# Fitting a minibinder to a Bacillus methanolicus N-acetyltransferase

A protein surface that mixes hydrocarbon with charge poses a double problem: a binder must cover the nonpolar side chains while leaving the polar groups beside them either water or a suitable partner. The site considered here, on the uncharacterized N-acetyltransferase in the lysA 3' region of Bacillus methanolicus, is of this kind. Its helices and loops present leucine, methionine and phenylalanine among lysines, acidic residues and serines.

Target sequence: MLIRYKKAFEKIAMGLLSFMPNEKDLKKLQQTMKQYETEEDRQLFLWKEEEDIIGLIGVLVVNEYEVEIHHISVNPSHRHQGIGKSMVKALRDIYPDKELIPNENTAAFIEKCEICHGSE

Starting binder, a helical design of 67 residues: QSIEDQLVELWEYFRGDNADDAFLLVIAAFLGIKDFAKKEKEYLKKLRKVKTPDELRKFIKKVEAQN

Modelled complex:
Amino acid sequence: MLIRYKKAFEKIAMGLLSFMPNEKDLKKLQQTMKQYETEEDRQLFLWKEEEDIIGLIGVLVVNEYEVEIHHISVNPSHRHQGIGKSMVKALRDIYPDKELIPNENTAAFIEKCEICHGSE
Amino acid sequence: QSIEDQLVELWEYFRGDNADDAFLLVIAAFLGIKDFAKKEKEYLKKLRKVKTPDELRKFIKKVEAQN
């Protein structure tokens, strides 16, 4: 299930974010965390299964109609289990009246989620 | 700034809780560890013994050499 990021989860969130190609630099990673902590239109969600946080999805709420997906990551030890699809599905439930729009860093991941879904 | 220096700086930032699964994920991502799922348990045992920046640098160098 998706839970909202809290400061107590900073270390695991930074770990998952650092698998994003544009986040493999300490200063960039710290800046990204600060943006999610201080900017109301930037929201970070963590995927929790039992006691473990194994994925994340981060967004920018652009306006009433649009949410951009800026980060999506799954722990390498838990990949290929449909967690990415599950996170996107749960994110649609959070923003039921908005279009979810990938950016250049998430487009390939989101495209694979849509293709692997197999219907529609 | 080298990947090693960045990891040491981040380790010090988290102070006293740097030997857990979450920090190992940071190391794995920054170093590009191959087959991380197979190596995770071994590396976590070794990381939990790290108490100083110098020990962390030695751990990182060993992981890089095995990658």

Every structure and every effect on binding described here is computed, and none is measured. Each variant is made from, and compared with, the best design so far, called the parent. Mutations are always in the binder, and target residues are identified as such.

## Variant 1: L10F

L10, in the binder's first helix, rests against target L26. With phenylalanine here, the variant comes out far ahead in the prediction and becomes the parent.

F10 keeps target L26 and also reaches target D25 and L29. Its neighbours adjust: binder Y13 shifts its packing from target E10 to target K11 and M14, binder A28 meets target F19, and binder Q6 loses its hydrogen bond and packing with target L26. The larger ring probably covers the two target leucines more fully, outweighing those losses.

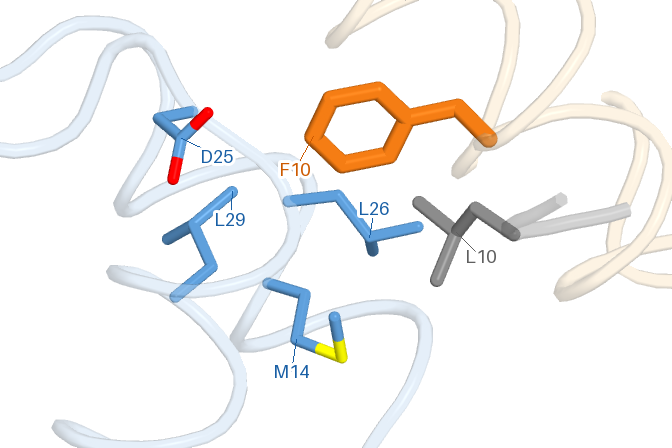
L10F beside target M14, D25, L26 and L29, with the old side chain gray, the new one orange and target residues blue. Throughout, dashed lines are the polar contacts of just the one model drawn; the text counts only contacts that most of the models share.

## Variant 2: L25G

In the second helix, L25 lies across target G15, L16 and F19. The glycine variant scores far below the parent and is dropped.

G25 only grazes target S18 and F19, while binder F14 loses target M14 and binder A22 loses target K11. Target G15 has no side chain, so it likely leaves a hollow that leucine fills. Glycine cannot fill it and may also loosen the binder's helix.

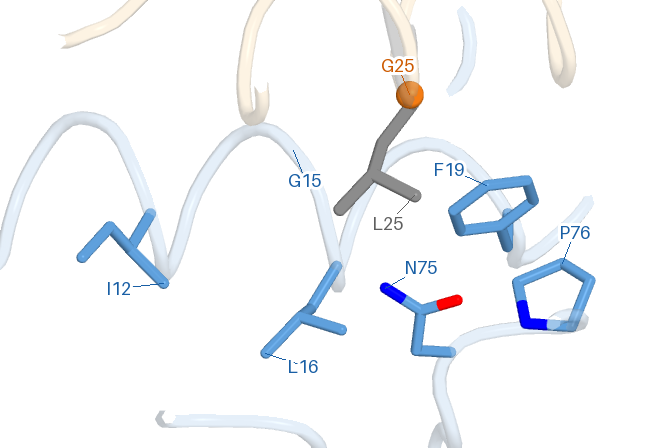
L25G with target I12, G15, L16, F19, N75 and P76.

## Variant 3: A28H

A28, one turn further along, touches target F19. Histidine in its place scores above the parent and is carried forward.

H28 contacts both F19 and P76 of the target, and binder Y13 regains its packing against target E10. The flat imidazole ring plausibly spans a gap between target helix and loop that a methyl group cannot.

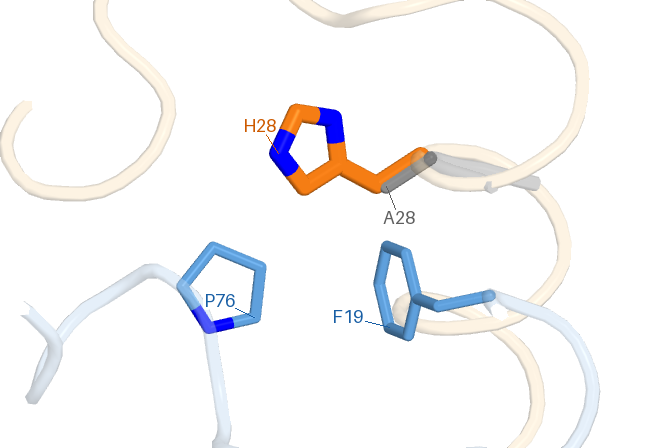
A28H with target F19 and P76.

## Variant 4: F36Q

F36, in the third helix, makes only glancing contact with target N75, P76 and S77. Glutamine puts the variant behind in the prediction, so F36 stays.

Q36 has no lasting contact with the target, and binder H28 loses target P76. The phenylalanine may matter partly by holding H28 against this loop.

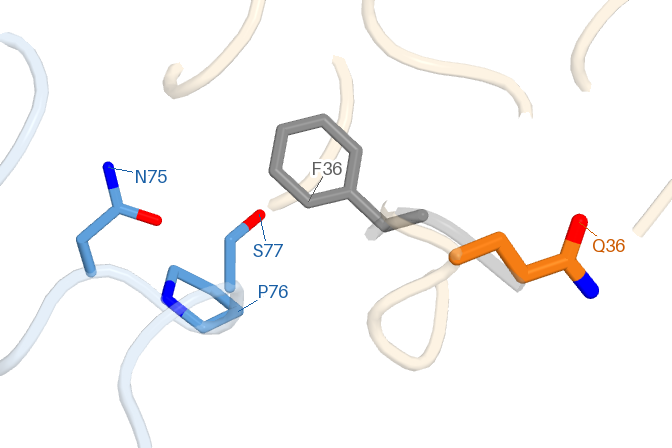
F36Q near target N75, P76 and S77.

## Variant 5: F14W, A22Y and F30W

Three side chains grow at once. In the parent, F14 of the first helix touches target K11 and M14; in the second helix, A22 touches target K11 and I12, and F30 touches target K24. The combination scores far below the parent and is discarded.

W14 and Y22 keep the same partners. W30 adds packing and hydrogen bonds to the backbone of target S18 and E23, but binder F10 loses target D25, and binder Y13 no longer packs against target E10 and K11. The extra bulk may displace the first helix, although no single mutation can be blamed.

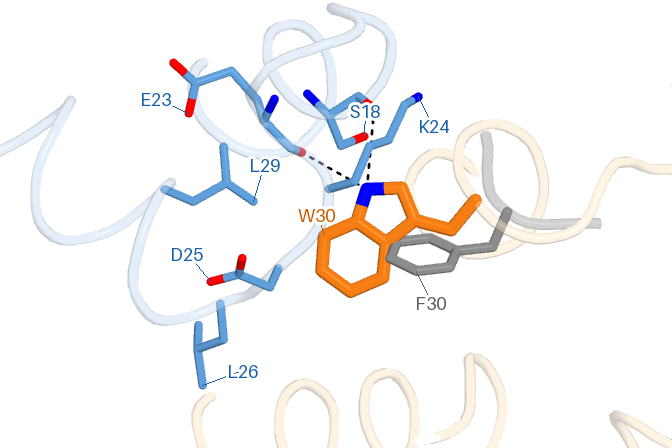
F30W with target S18, E23, K24, D25, L26 and L29.

## Variant 6: Y13Q, F36Y and A37Q

Y13, in the first helix, hydrogen-bonds to target E10 and lies against target E10, K11, M14, L26 and Q30. In the third helix, F36 skims the loop around target P76, and A37 touches target S77. This variant comes out far behind in the prediction, and the parent stands.

Q13 makes only a hydrogen bond to target Q30, and binder D17 loses its salt bridge to target K11. Y36 packs against target P76, and Q37 bonds to that proline's backbone. Removing the broad tyrosine ring is a plausible cause of the decline, but it is not tested alone.

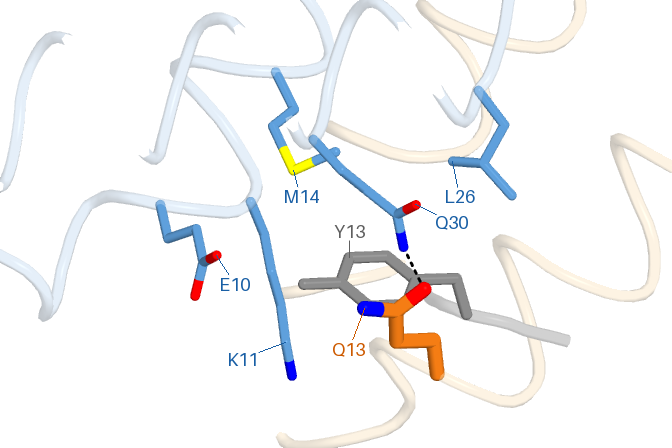
Y13Q with target E10, K11, M14, L26 and Q30.

## Variant 7: A22G, H28A and P53V

A22 sits against target K11 and I12, H28 spans target F19 and P76, and P53 in the fourth helix has no stable target partner. Together the mutations score below the parent, and none is kept.

G22 and A28 hardly reach the target, and V53 makes no lasting contact. Undoing the earlier gain at position 28 probably contributes, though the other mutations may share the cost.

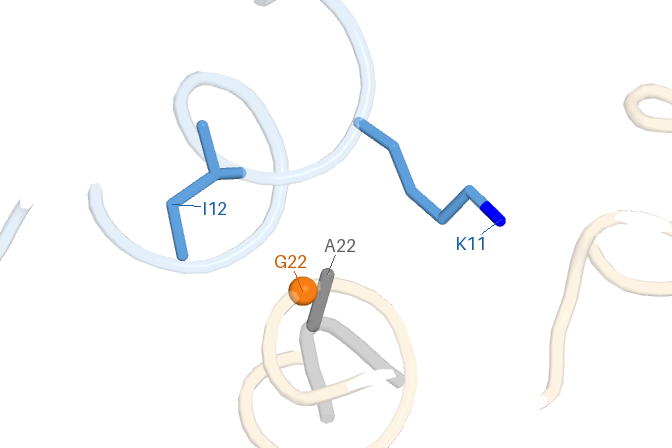
A22G with target K11 and I12.

## Variant 8: V26I

V26, in the second helix, brushes target G15 and S18. Isoleucine scores about level with the parent, which keeps valine.

The added carbon lets I26 settle against target G15, but this contact seems too minor to change the prediction.

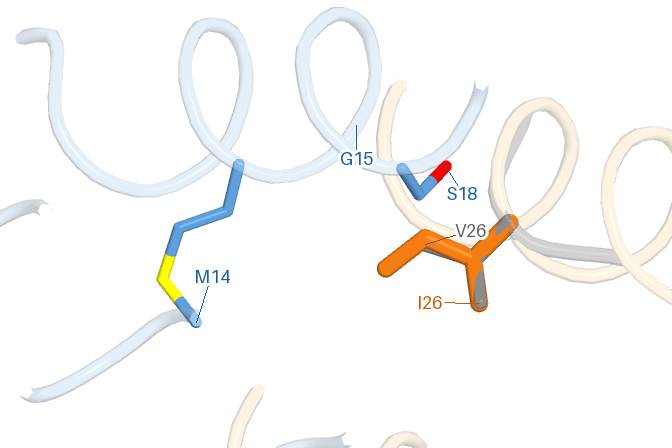
V26I with target M14, G15 and S18.

## Variant 9: F10Y, A19L and A22T

F10 covers target D25, L26 and L29. A19, in the loop after the first helix, touches target K11, and A22 touches target K11 and I12. The triple variant falls far behind in the prediction and is set aside.

Y10 keeps the two target leucines, L19 keeps target K11, and T22 retains only target I12. Binder Y13 loses its packing against target E10, L26 and Q30. Larger residues at 19 and 22 might shift the first helix, but this variant cannot separate the three effects.

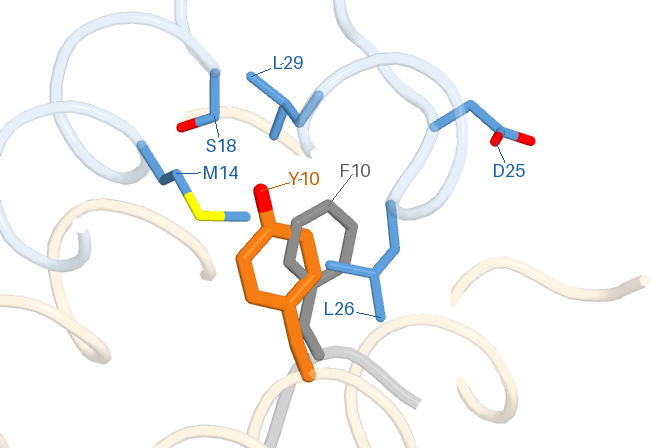
F10Y with target M14, S18, D25, L26 and L29.

## Variant 10: Q6E, F10V and H28I

Q6, in the first helix, lies just within reach of target K24. F10 covers target D25, L26 and L29, and H28 meets target F19 and P76. This set scores far below the parent and is not kept.

The prediction cannot place the binder reliably, so no new contacts can be described. Two rings that each helped earlier give way to β-branched side chains, which may both cover less surface and suit a helix less well.

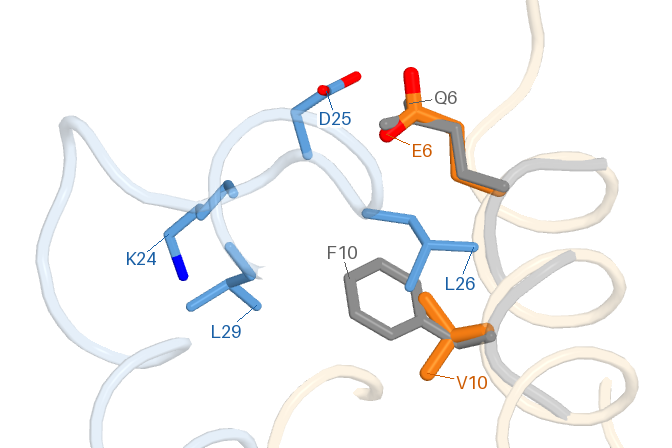
F10V and Q6E, with the variant laid onto the parent's pose, near target K24, D25, L26 and L29.

## Variant 11: A29Y

A29, in the second helix, nestles against target S18 and F19, and its backbone hydrogen-bonds to target K24. Tyrosine comes out far behind in the prediction, so alanine remains.

Y29 touches the same three target residues but lacks the hydrogen bond, and binder F30 loses target K24. The helix probably approaches too closely here to accommodate a large ring.

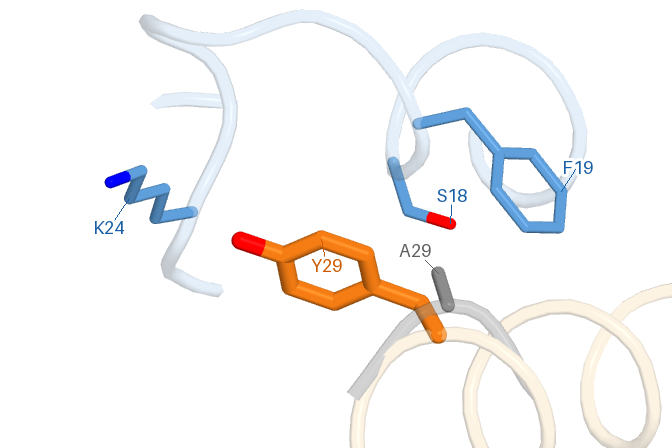
A29Y with target S18, F19 and K24.

## Variant 12: F10Y

The ring over target D25, L26 and L29 now gains a hydroxyl group with no accompanying mutation. The prediction is essentially unchanged, and F10 is retained.

Y10 hydrogen-bonds to the backbone of target D25 and L26 but packs only against the latter, so polar gains may offset lost packing. The result suggests that the decline in variant 9 involves A19L or A22T, separately or in combination with the other changes.

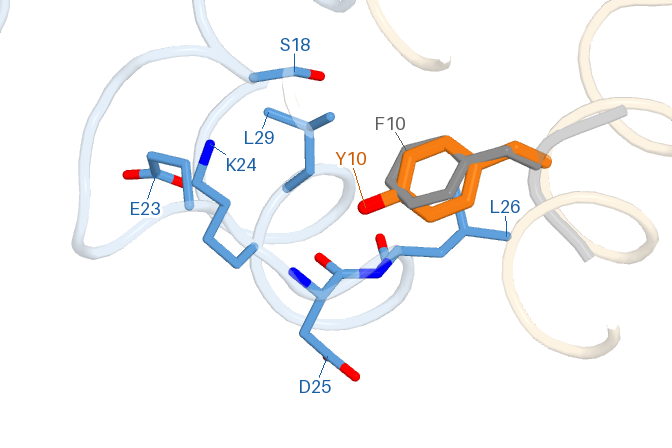
F10Y with target S18, E23, K24, D25, L26 and L29.

## Variant 13: L25R

Arginine replaces the leucine that lies over target G15, L16 and F19. The variant scores far below the parent, and L25 stays.

R25 keeps those partners and adds hydrogen bonds to target N75 and the backbone of target I53, while binder A22 loses target I12. Burying a charge against this nonpolar patch likely costs more than the new bonds repay.

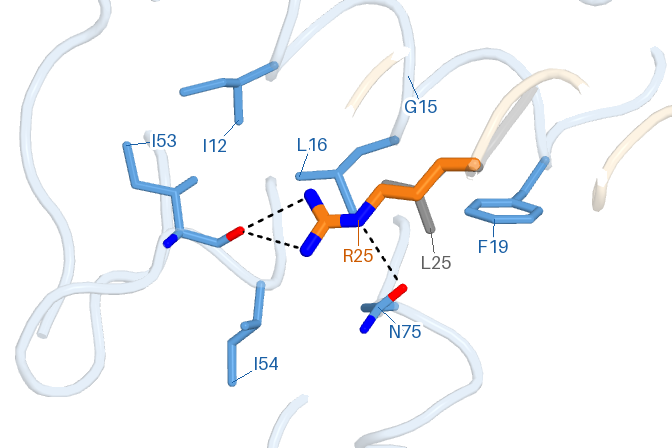
L25R with target I12, G15, L16, F19, I53, I54 and N75.

## Variant 14: F30H, G32H and A37L

F30 touches target K24, G32 in the following loop has no regular target contact, and A37 touches target S77. The variant comes out ahead in the prediction, and all three mutations pass into the parent.

H30 still lies against target K24 and now hydrogen-bonds to its backbone, and binder F10 reaches the same lysine. L37 stays on target S77, while H32 finds no stable partner. The new hydrogen bond or fuller coverage by leucine could explain the gain, but neither is isolated.

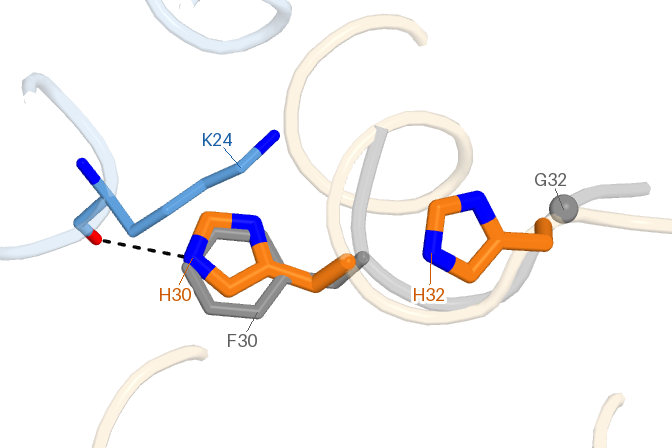
F30H and G32H with target K24.

## Variant 15: D17W

D17, in the loop after the first helix, forms a salt bridge with target K11. Tryptophan scores below the parent and is not adopted.

W17 leans on the same lysine but cannot pair with its charge. That packing appears to be worth less than the salt bridge.

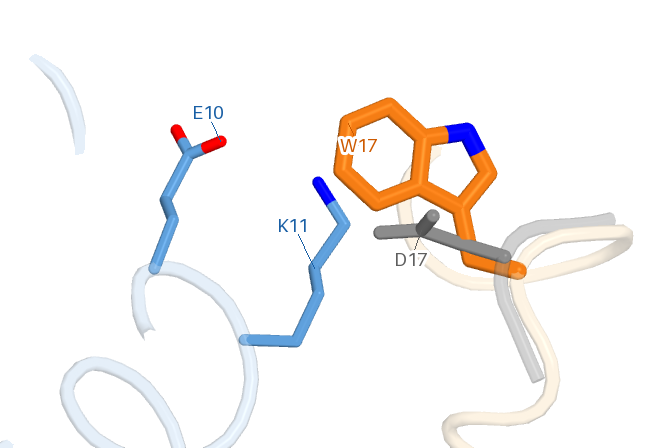
D17W with target E10 and K11.

## Variant 16: I3V

I3, near the start of the first helix, makes no persistent contact with the target. Valine roughly ties with the parent, which is left as it is.

V3 also stays clear of the target, which probably explains the lack of effect.

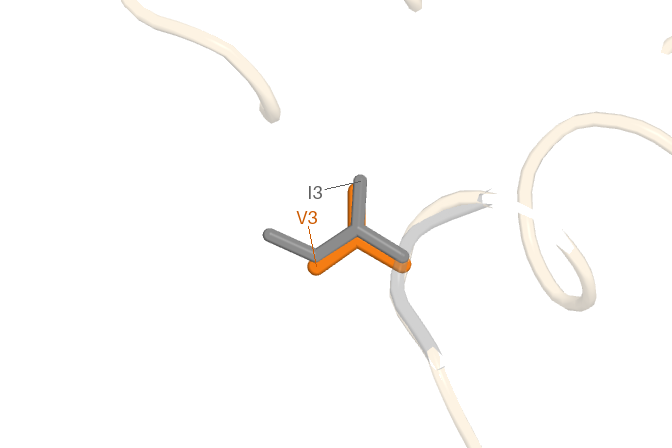
I3V, with no target residue close enough to be drawn.

## Variant 17: D17L, L25H and E40L

D17 pairs with target K11, L25 covers target G15, L16 and F19, and E40 in the third helix grazes target S77. Changing all three leaves the variant far behind in the prediction, and the parent is kept.

No dependable binding arrangement emerges. The decline is consistent with the earlier losses at positions 17 and 25, although each mutation's share is unknown.

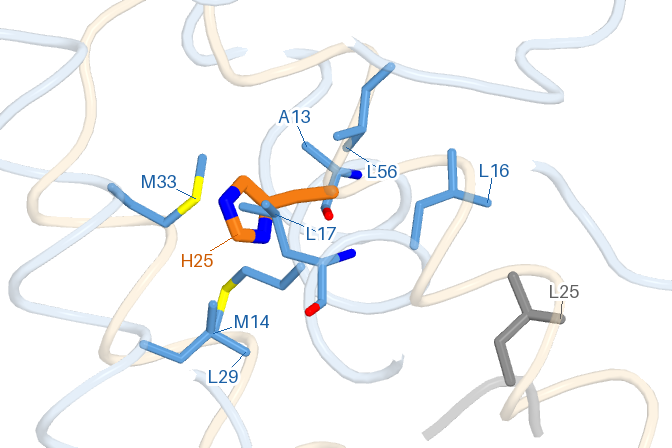
L25H, with the variant laid onto the parent's pose, among target residues including M14, L16, L17 and L29.

## The final design

The best design overall is variant 14, which carries L10F, A28H, F30H, G32H and A37L. It scores far above the starting binder, and its interface is predicted with confidence.

Final sequence: QSIEDQLVEFWEYFRGDNADDAFLLVIHAHLHIKDFLKKEKEYLKKLRKVKTPDELRKFIKKVEAQN

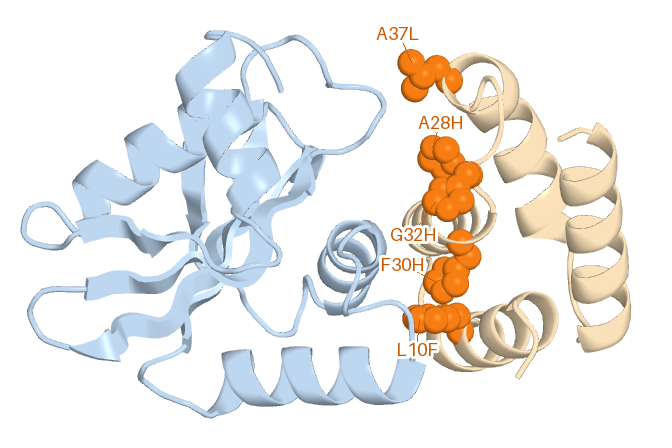
The final complex, with the target pale blue, the binder pale orange and side chains that differ from the start as orange spheres.

## What this target wants from a binder

The predictions favor a largely nonpolar centre built from the binder's first two helices. Position 10 does best with an aromatic ring over target L26, with phenylalanine and tyrosine about equal. Position 25 favors leucine over target G15, L16 and F19, where both glycine and arginine score far lower. Histidine at 28 links target F19 and P76, apparently supported by phenylalanine at 36, while position 29 favors a small alanine over a bulky ring.

Around this centre, the modelled interface pairs polar groups with specific partners: aspartate at 17 with target K11, tyrosine at 13 with target E10, and histidine at 30 with the backbone of target K24. Binder F14, A19, A22 and L37 complete the packing. Of these outer positions, only 17 is tested alone, so the other preferences are less certain.

The predictions argue against emptying or charging the nonpolar centre, crowding the closely approaching second helix, and giving up the salt bridge. New hydrogen bonds alone do not ensure better predicted binding, and the favored changes extend the contact surface while keeping the central packing in place.